Shaping a nanobody to a hydrophobic patch on a HigA antidote protein

A site that mixes greasy and charged groups poses two problems at once. A binder must cover the nonpolar side chains closely, and it must find partners for the carboxylates and backbone groups that lose their water as it does so. Here the site lies on a bacterial addiction module antidote protein of the HigA family, and the binder is a nanobody. No experimental affinity data underlie these comparisons; structures and outcomes alike are predictions.

Target sequence: MKTRDRRPTSVGEMLKEEFLLPLGLTQREFAEHLGLEVKAINRLVNNKTSISPIMALKIASALGTTPEFWMNLQIANDLWELKNSDIELPRPISA

Starting nanobody: QVQLQESGGGLVQAGGSLRLSCAASGSISGVIYMGWYRQAPGKEREFVATIFGSGSTRYADSVKGRFTISRDNAKNTVYLQMNSLKPEDTAVYYCAVNRQSVRSPNSVDLYWGQGTQVTVSS

Residues are numbered sequentially along each chain, not by an antibody scheme. The target's helices present M14, E18, F19, P22, L23, E29, L63, F69, N72 and L73, while its loops supply G24, L25, G64, T65 and T66. The nanobody meets this surface with all three CDR loops and with framework residues Y37 and F47. Every mutation is in the nanobody, and each candidate is compared with the parent, the best design so far.

The first candidate combines I32Y in CDR1 with P105I, N106W and V108R in CDR3, and its predicted affinity is much lower. In the parent, I32 lies against the target's F19, G64 and T65, P105 grazes F69, N106 meets N72 and L73, and V108 covers M14, E18, F19 and F69. The candidate has no reliable binding pose. Crowding or a buried charge could be responsible, but the mutations cannot be judged separately. The starting design remains the parent.

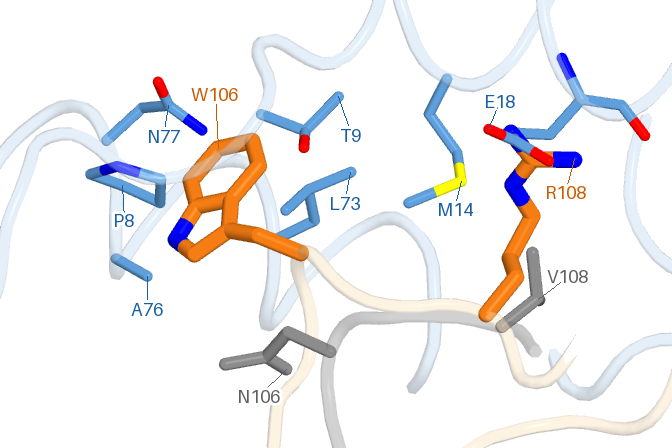
N106W and V108R laid onto the parent's pose near target M14, E18, L73 and A76, with old side chains gray, new ones orange and target residues blue. Each close-up shows one of several predicted models, with close polar atoms joined by dashes; the text counts only contacts that most of the models share.

Q100F, in CDR3, is computed to be favorable. The glutamine rests on the target's F69, and the phenylalanine keeps that contact while also reaching T65. A broad nonpolar ring probably suits an aromatic neighbor and a threonine methyl group better than a polar amide does. This candidate becomes the parent.

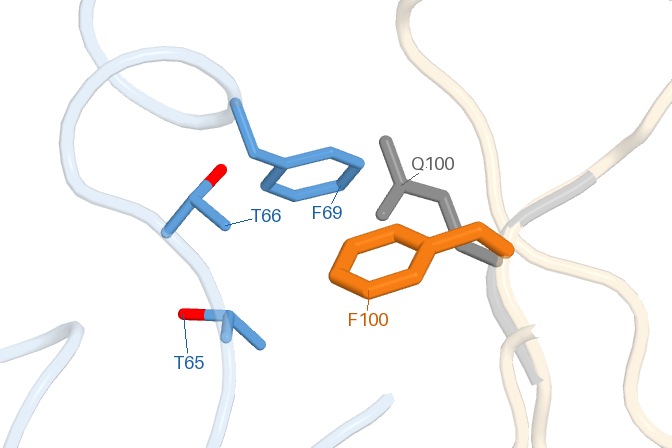
Q100F beside target T65, T66 and F69.

With Y33I in CDR1, predicted affinity is far lower. The tyrosine lies across the target's F19 and L23 and hydrogen bonds to the backbone of E18, whereas the isoleucine variant cannot be placed with confidence. Both the ring and its hydroxyl are gone, so this comparison does not say which matters. Y33 stays.

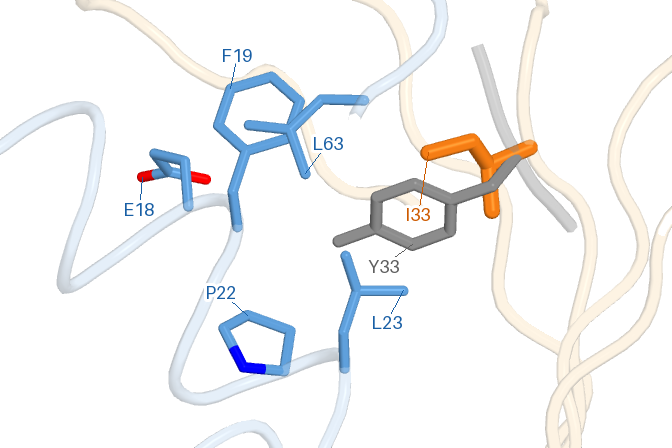
Y33I laid onto the parent's pose near target E18, F19, P22 and L23.

Y33V is computed to be strongly unfavorable and is discarded. Valine is smaller still, and again no dependable pose emerges. Hydrophobicity alone seems insufficient here: a short, branched side chain presumably cannot span the target's F19 and L23 as a flat ring does.

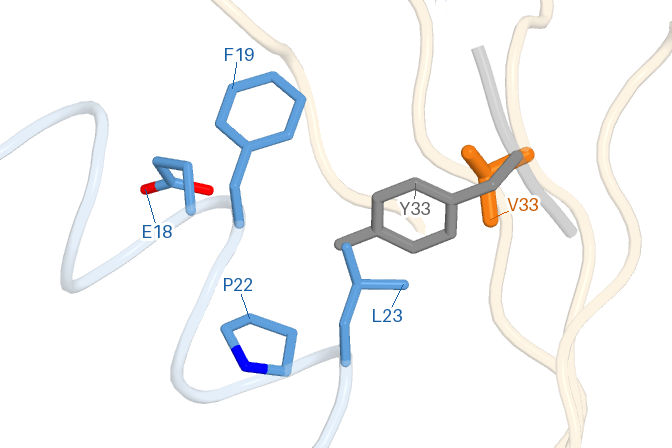
Y33V laid onto the parent's pose near target E18, F19, P22 and L23.

For R58S in CDR2, predicted affinity is much lower. The arginine hydrogen bonds to the target backbone at L23 and G24, lies along L25 and forms a salt bridge with E29. Serine retains only a glancing contact with L23, apparently lacking both the reach and the charge to serve this edge of the site. The parent keeps R58.

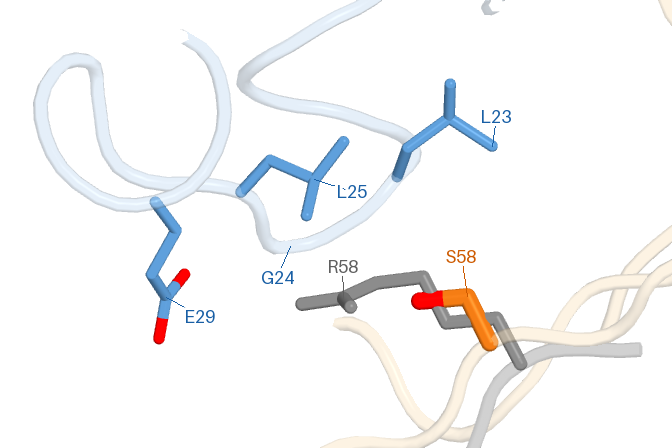
R58S beside target L23, G24, L25 and E29.

I32Y, now made alone in CDR1, is computed to be highly unfavorable. The parent's isoleucine sits against the target's F19 and T65, but with tyrosine the complex has no trustworthy arrangement. The space may be too tight for a ring. This mutation, which is dropped, could by itself account for the first candidate's result, though that does not clear its companions.

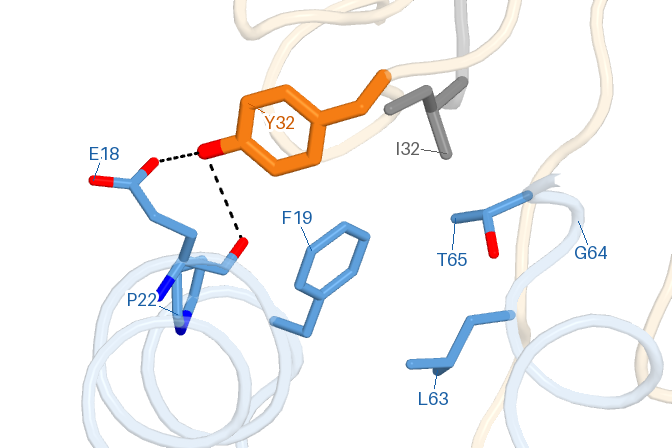
I32Y near target F19, L63, G64 and T65.

F100L in CDR3 gives a lower predicted affinity. Leucine still touches the target's F69 but gives up T65. Since glutamine also reaches only F69, the advantage of phenylalanine probably lies in the extent of its ring as well as its nonpolar character. F100 is retained.

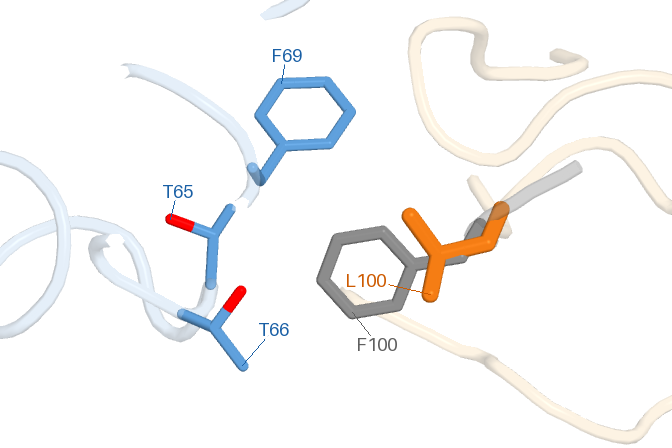
F100L beside target T65, T66 and F69.

When CDR1 carries I32K, predicted affinity is far lower, and the parent is unchanged. No convincing pose replaces the isoleucine's packing against the target's F19 and T65. Lysine would bring a charge into largely nonpolar surroundings, where the cost of stripping away its water is unlikely to be repaid.

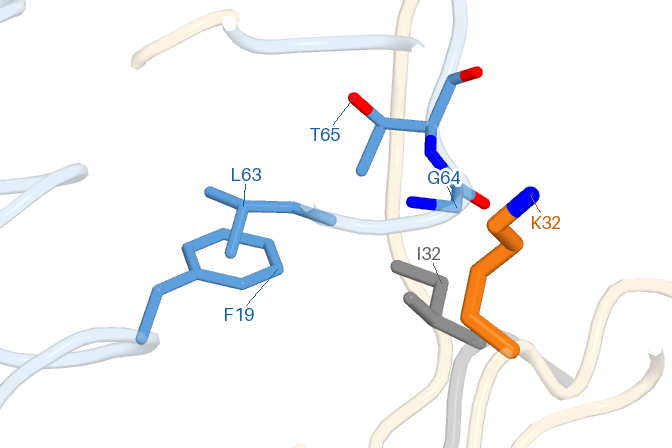
I32K laid onto the parent's pose near target F19, L63, G64 and T65.

N98K in CDR3 gives a higher predicted affinity. Like the asparagine, the lysine hydrogen bonds to the backbone of the target's E18, and it adds a salt bridge to that residue's carboxylate. Nearby, the nanobody's I32 gains contact with G64, F47 loses G24, and Y33 loses both its hydrogen bond to E18 and its packing on F19. The new charge pair appears to outweigh these losses, and the candidate becomes the parent.

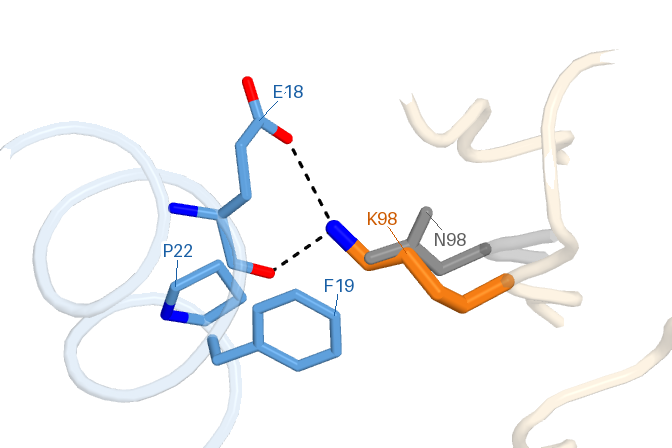
N98K beside target E18, F19 and P22.

At the same position, K98F is computed to be very unfavorable. The ring lies against the target's E18 and F19 but can form neither the hydrogen bond nor the salt bridge, and the nanobody's N106 also loses touch with N72. Nonpolar contact seems a poor substitute for a polar partner to E18, so K98 stays.

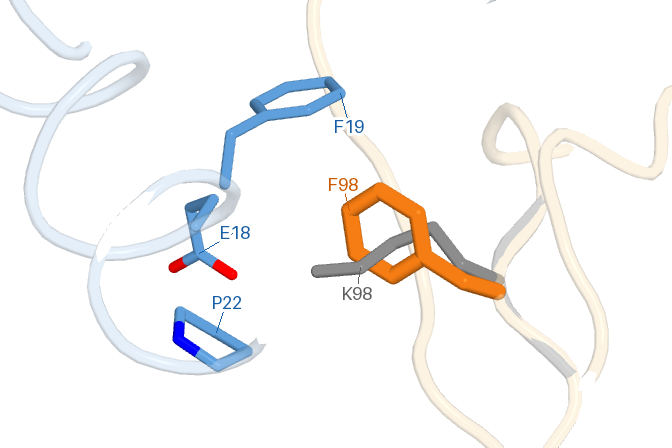
K98F beside target E18, F19 and P22.

R99K, next door in CDR3, leaves predicted affinity essentially unchanged. Neither side chain makes a lasting contact with the target, and both are positive, so the interface has little reason to respond. The parent keeps its arginine.

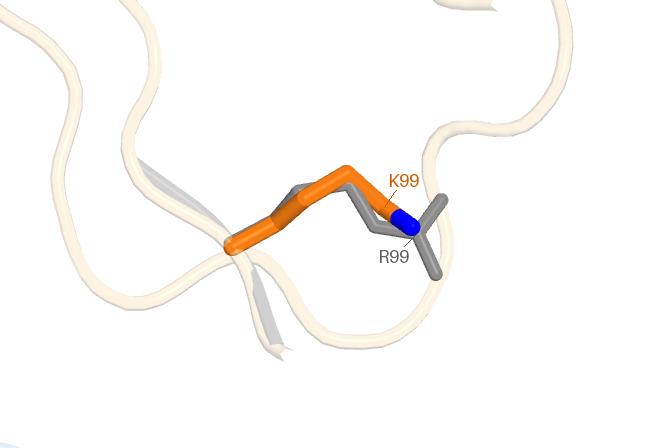
R99K, with no target residue close enough to be drawn.

Combining Y33F in CDR1, F52I in CDR2, and K98H and V108R in CDR3 gives a much lower predicted affinity. In the parent, Y33 touches the target's L23, F52 covers L23 and L63, K98 pairs with E18, and V108 contacts E18, F19 and F69. The candidate has no reliable pose and is set aside. Histidine is mostly uncharged at neutral pH, and arginine is an awkward match for two phenylalanines, but no single cause can be assigned.

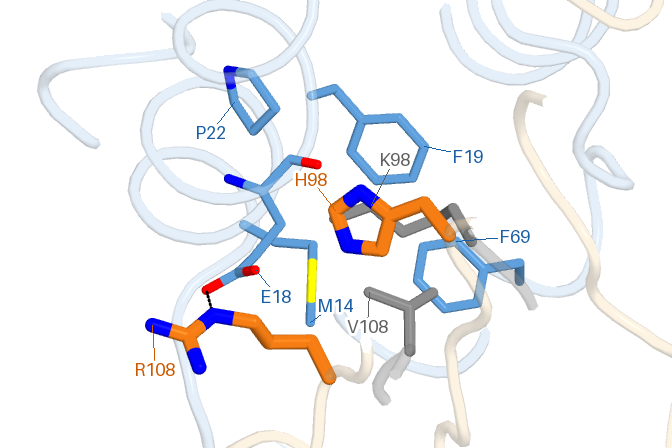
V108R and K98H near target M14, E18, F19, P22 and F69.

R58K in CDR2, together with F100G, N106Y and V108M in CDR3, is computed to be strongly unfavorable. K58 keeps the hydrogen bond to the target's L23 and the contact with L25, but loses G24 and the E29 salt bridge. G100 leaves T65 and F69 behind, M108 holds F19 and F69 but not E18, and the nanobody's I32 slips off F19. Y106 adds A76 to its contacts with N72 and L73, but any benefit is hidden among the losses. None of these mutations is kept.

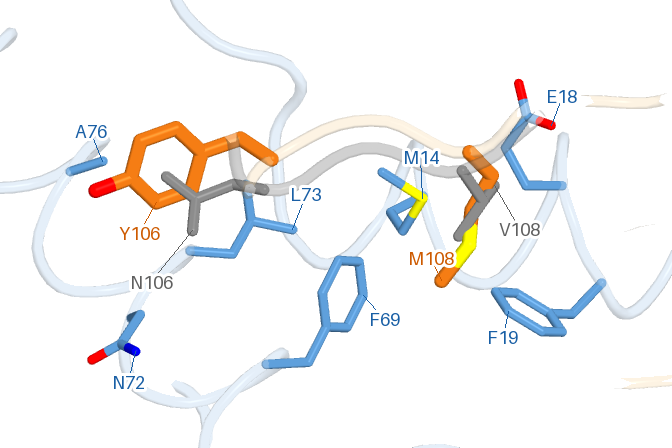
N106Y and V108M beside target E18, F19, F69, N72, L73 and A76.

Predicted affinity is lower for I32V in CDR1. Removing one methylene group turns firm packing against the target's F19, G64 and T65 into light contact with those residues and L63. Taken with tyrosine and lysine, valine suggests a nonpolar space closely matched to isoleucine, which the parent retains.

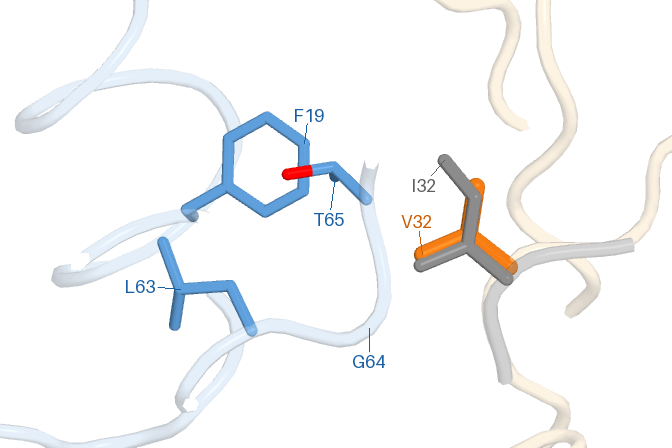
I32V beside target F19, L63, G64 and T65.

The combination of Y33F in CDR1, G53S in CDR2, and N106T and L110T in CDR3 is computed to be favorable. F33 covers the target's F19 as well as L23, and the hydroxyl it lacks had already lost its hydrogen bond. T106 meets N72 and L73 as asparagine did, T110 newly brushes E18, and position 53 still makes no persistent contact. Elsewhere the nanobody's F47 regains G24 and K98 packs against E18, while I32 loses G64. Closer packing around F19 and E18 may explain the gain, but no one mutation can be credited. All four pass into the new parent.

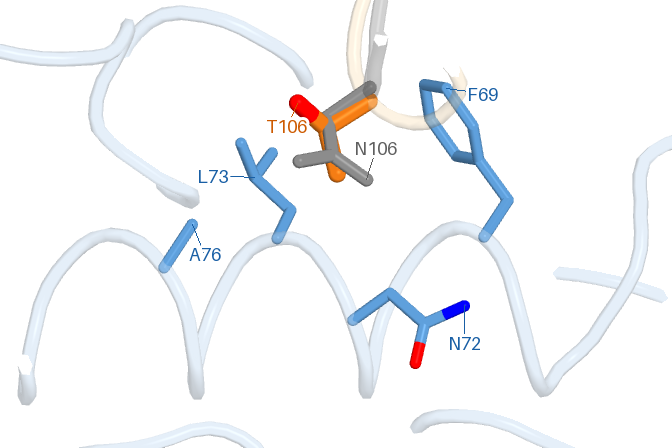
N106T beside target F69, N72, L73 and A76.

With I32K and F33I in CDR1, F52W in CDR2 and V108L in CDR3, predicted affinity is far lower. The replaced residues together cover the target's E18, F19, L23, L63, T65 and F69, and no credible pose survives the exchange. Lysine at 32 and isoleucine at 33 were each very damaging alone, so little can be learned about W52 or L108. The parent stands.

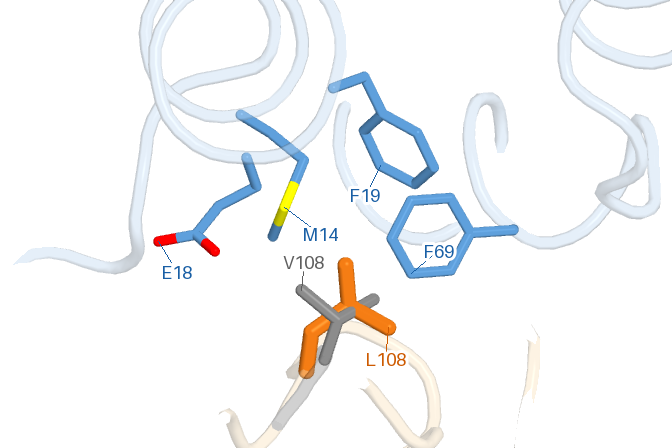
V108L near target M14, E18, F19 and F69.

F33Y in CDR1 with K98N, F100Q and T106N in CDR3 is computed to be highly unfavorable. These mutations restore the starting residues. Y33 recovers its hydrogen bond to the target's E18 backbone and N106 still meets N72 and L73, but N98 only skims E18 and F19, without a salt bridge, and Q100 holds F69 without T65. The losses at 98 and 100 agree with the earlier single mutations and plausibly explain much of the drop. The reversions are rejected.

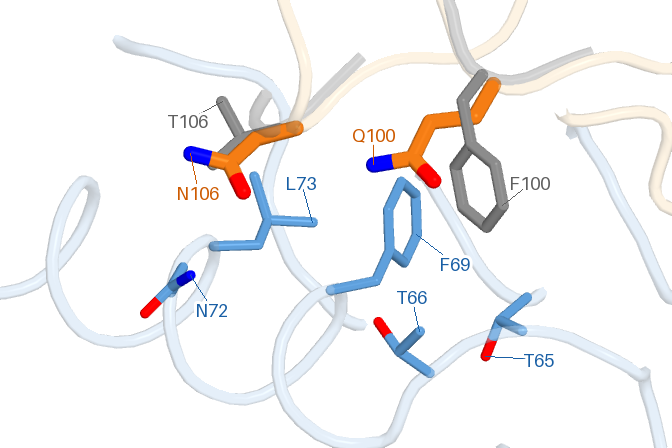
T106N and F100Q beside target T65, T66, F69, N72 and L73.

The best design overall therefore carries Y33F, G53S, N98K, Q100F, N106T and L110T. Its interface is modelled with confidence, and its predicted affinity is much higher than that of the starting nanobody.

Final nanobody: QVQLQESGGGLVQAGGSLRLSCAASGSISGVIFMGWYRQAPGKEREFVATIFSSGSTRYADSVKGRFTISRDNAKNTVYLQMNSLKPEDTAVYYCAVKRFSVRSPTSVDTYWGQGTQVTVSS

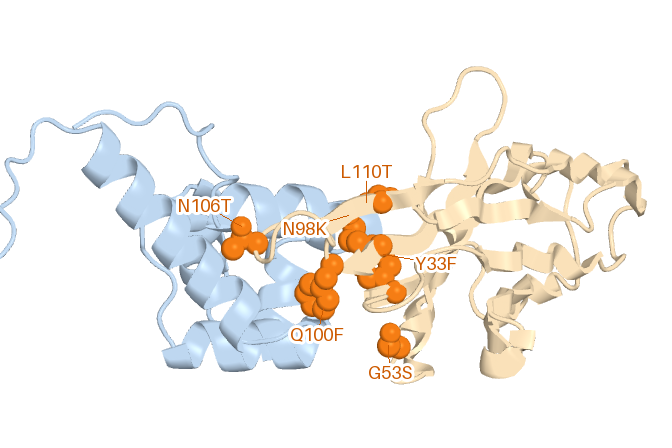
The whole final complex, with the target pale blue, the nanobody pale orange and the side chains that differ from the start as orange spheres.

Against this target, the predictions favor closely fitted nonpolar side chains over the hydrophobic patch and positive ones at the glutamates beside it. The nonpolar set comprises isoleucine at nanobody position 32 against the target's F19 and T65, an aromatic ring at 33 over F19 and L23, and phenylalanine at 100 across T65 and F69. The charged set comprises lysine at 98 for E18 and arginine at 58 for E29 and the backbone at L23 and G24. The nanobody's Y37, F47, T50, F52, T106 and V108 complete the interface, although no single mutation tests their requirements.

The predictions disfavor a larger, smaller or charged residue at 32, a short branched side chain at 33, leucine or glutamine in place of the ring at 100, and loss of the long, positive side chain at 58 or 98.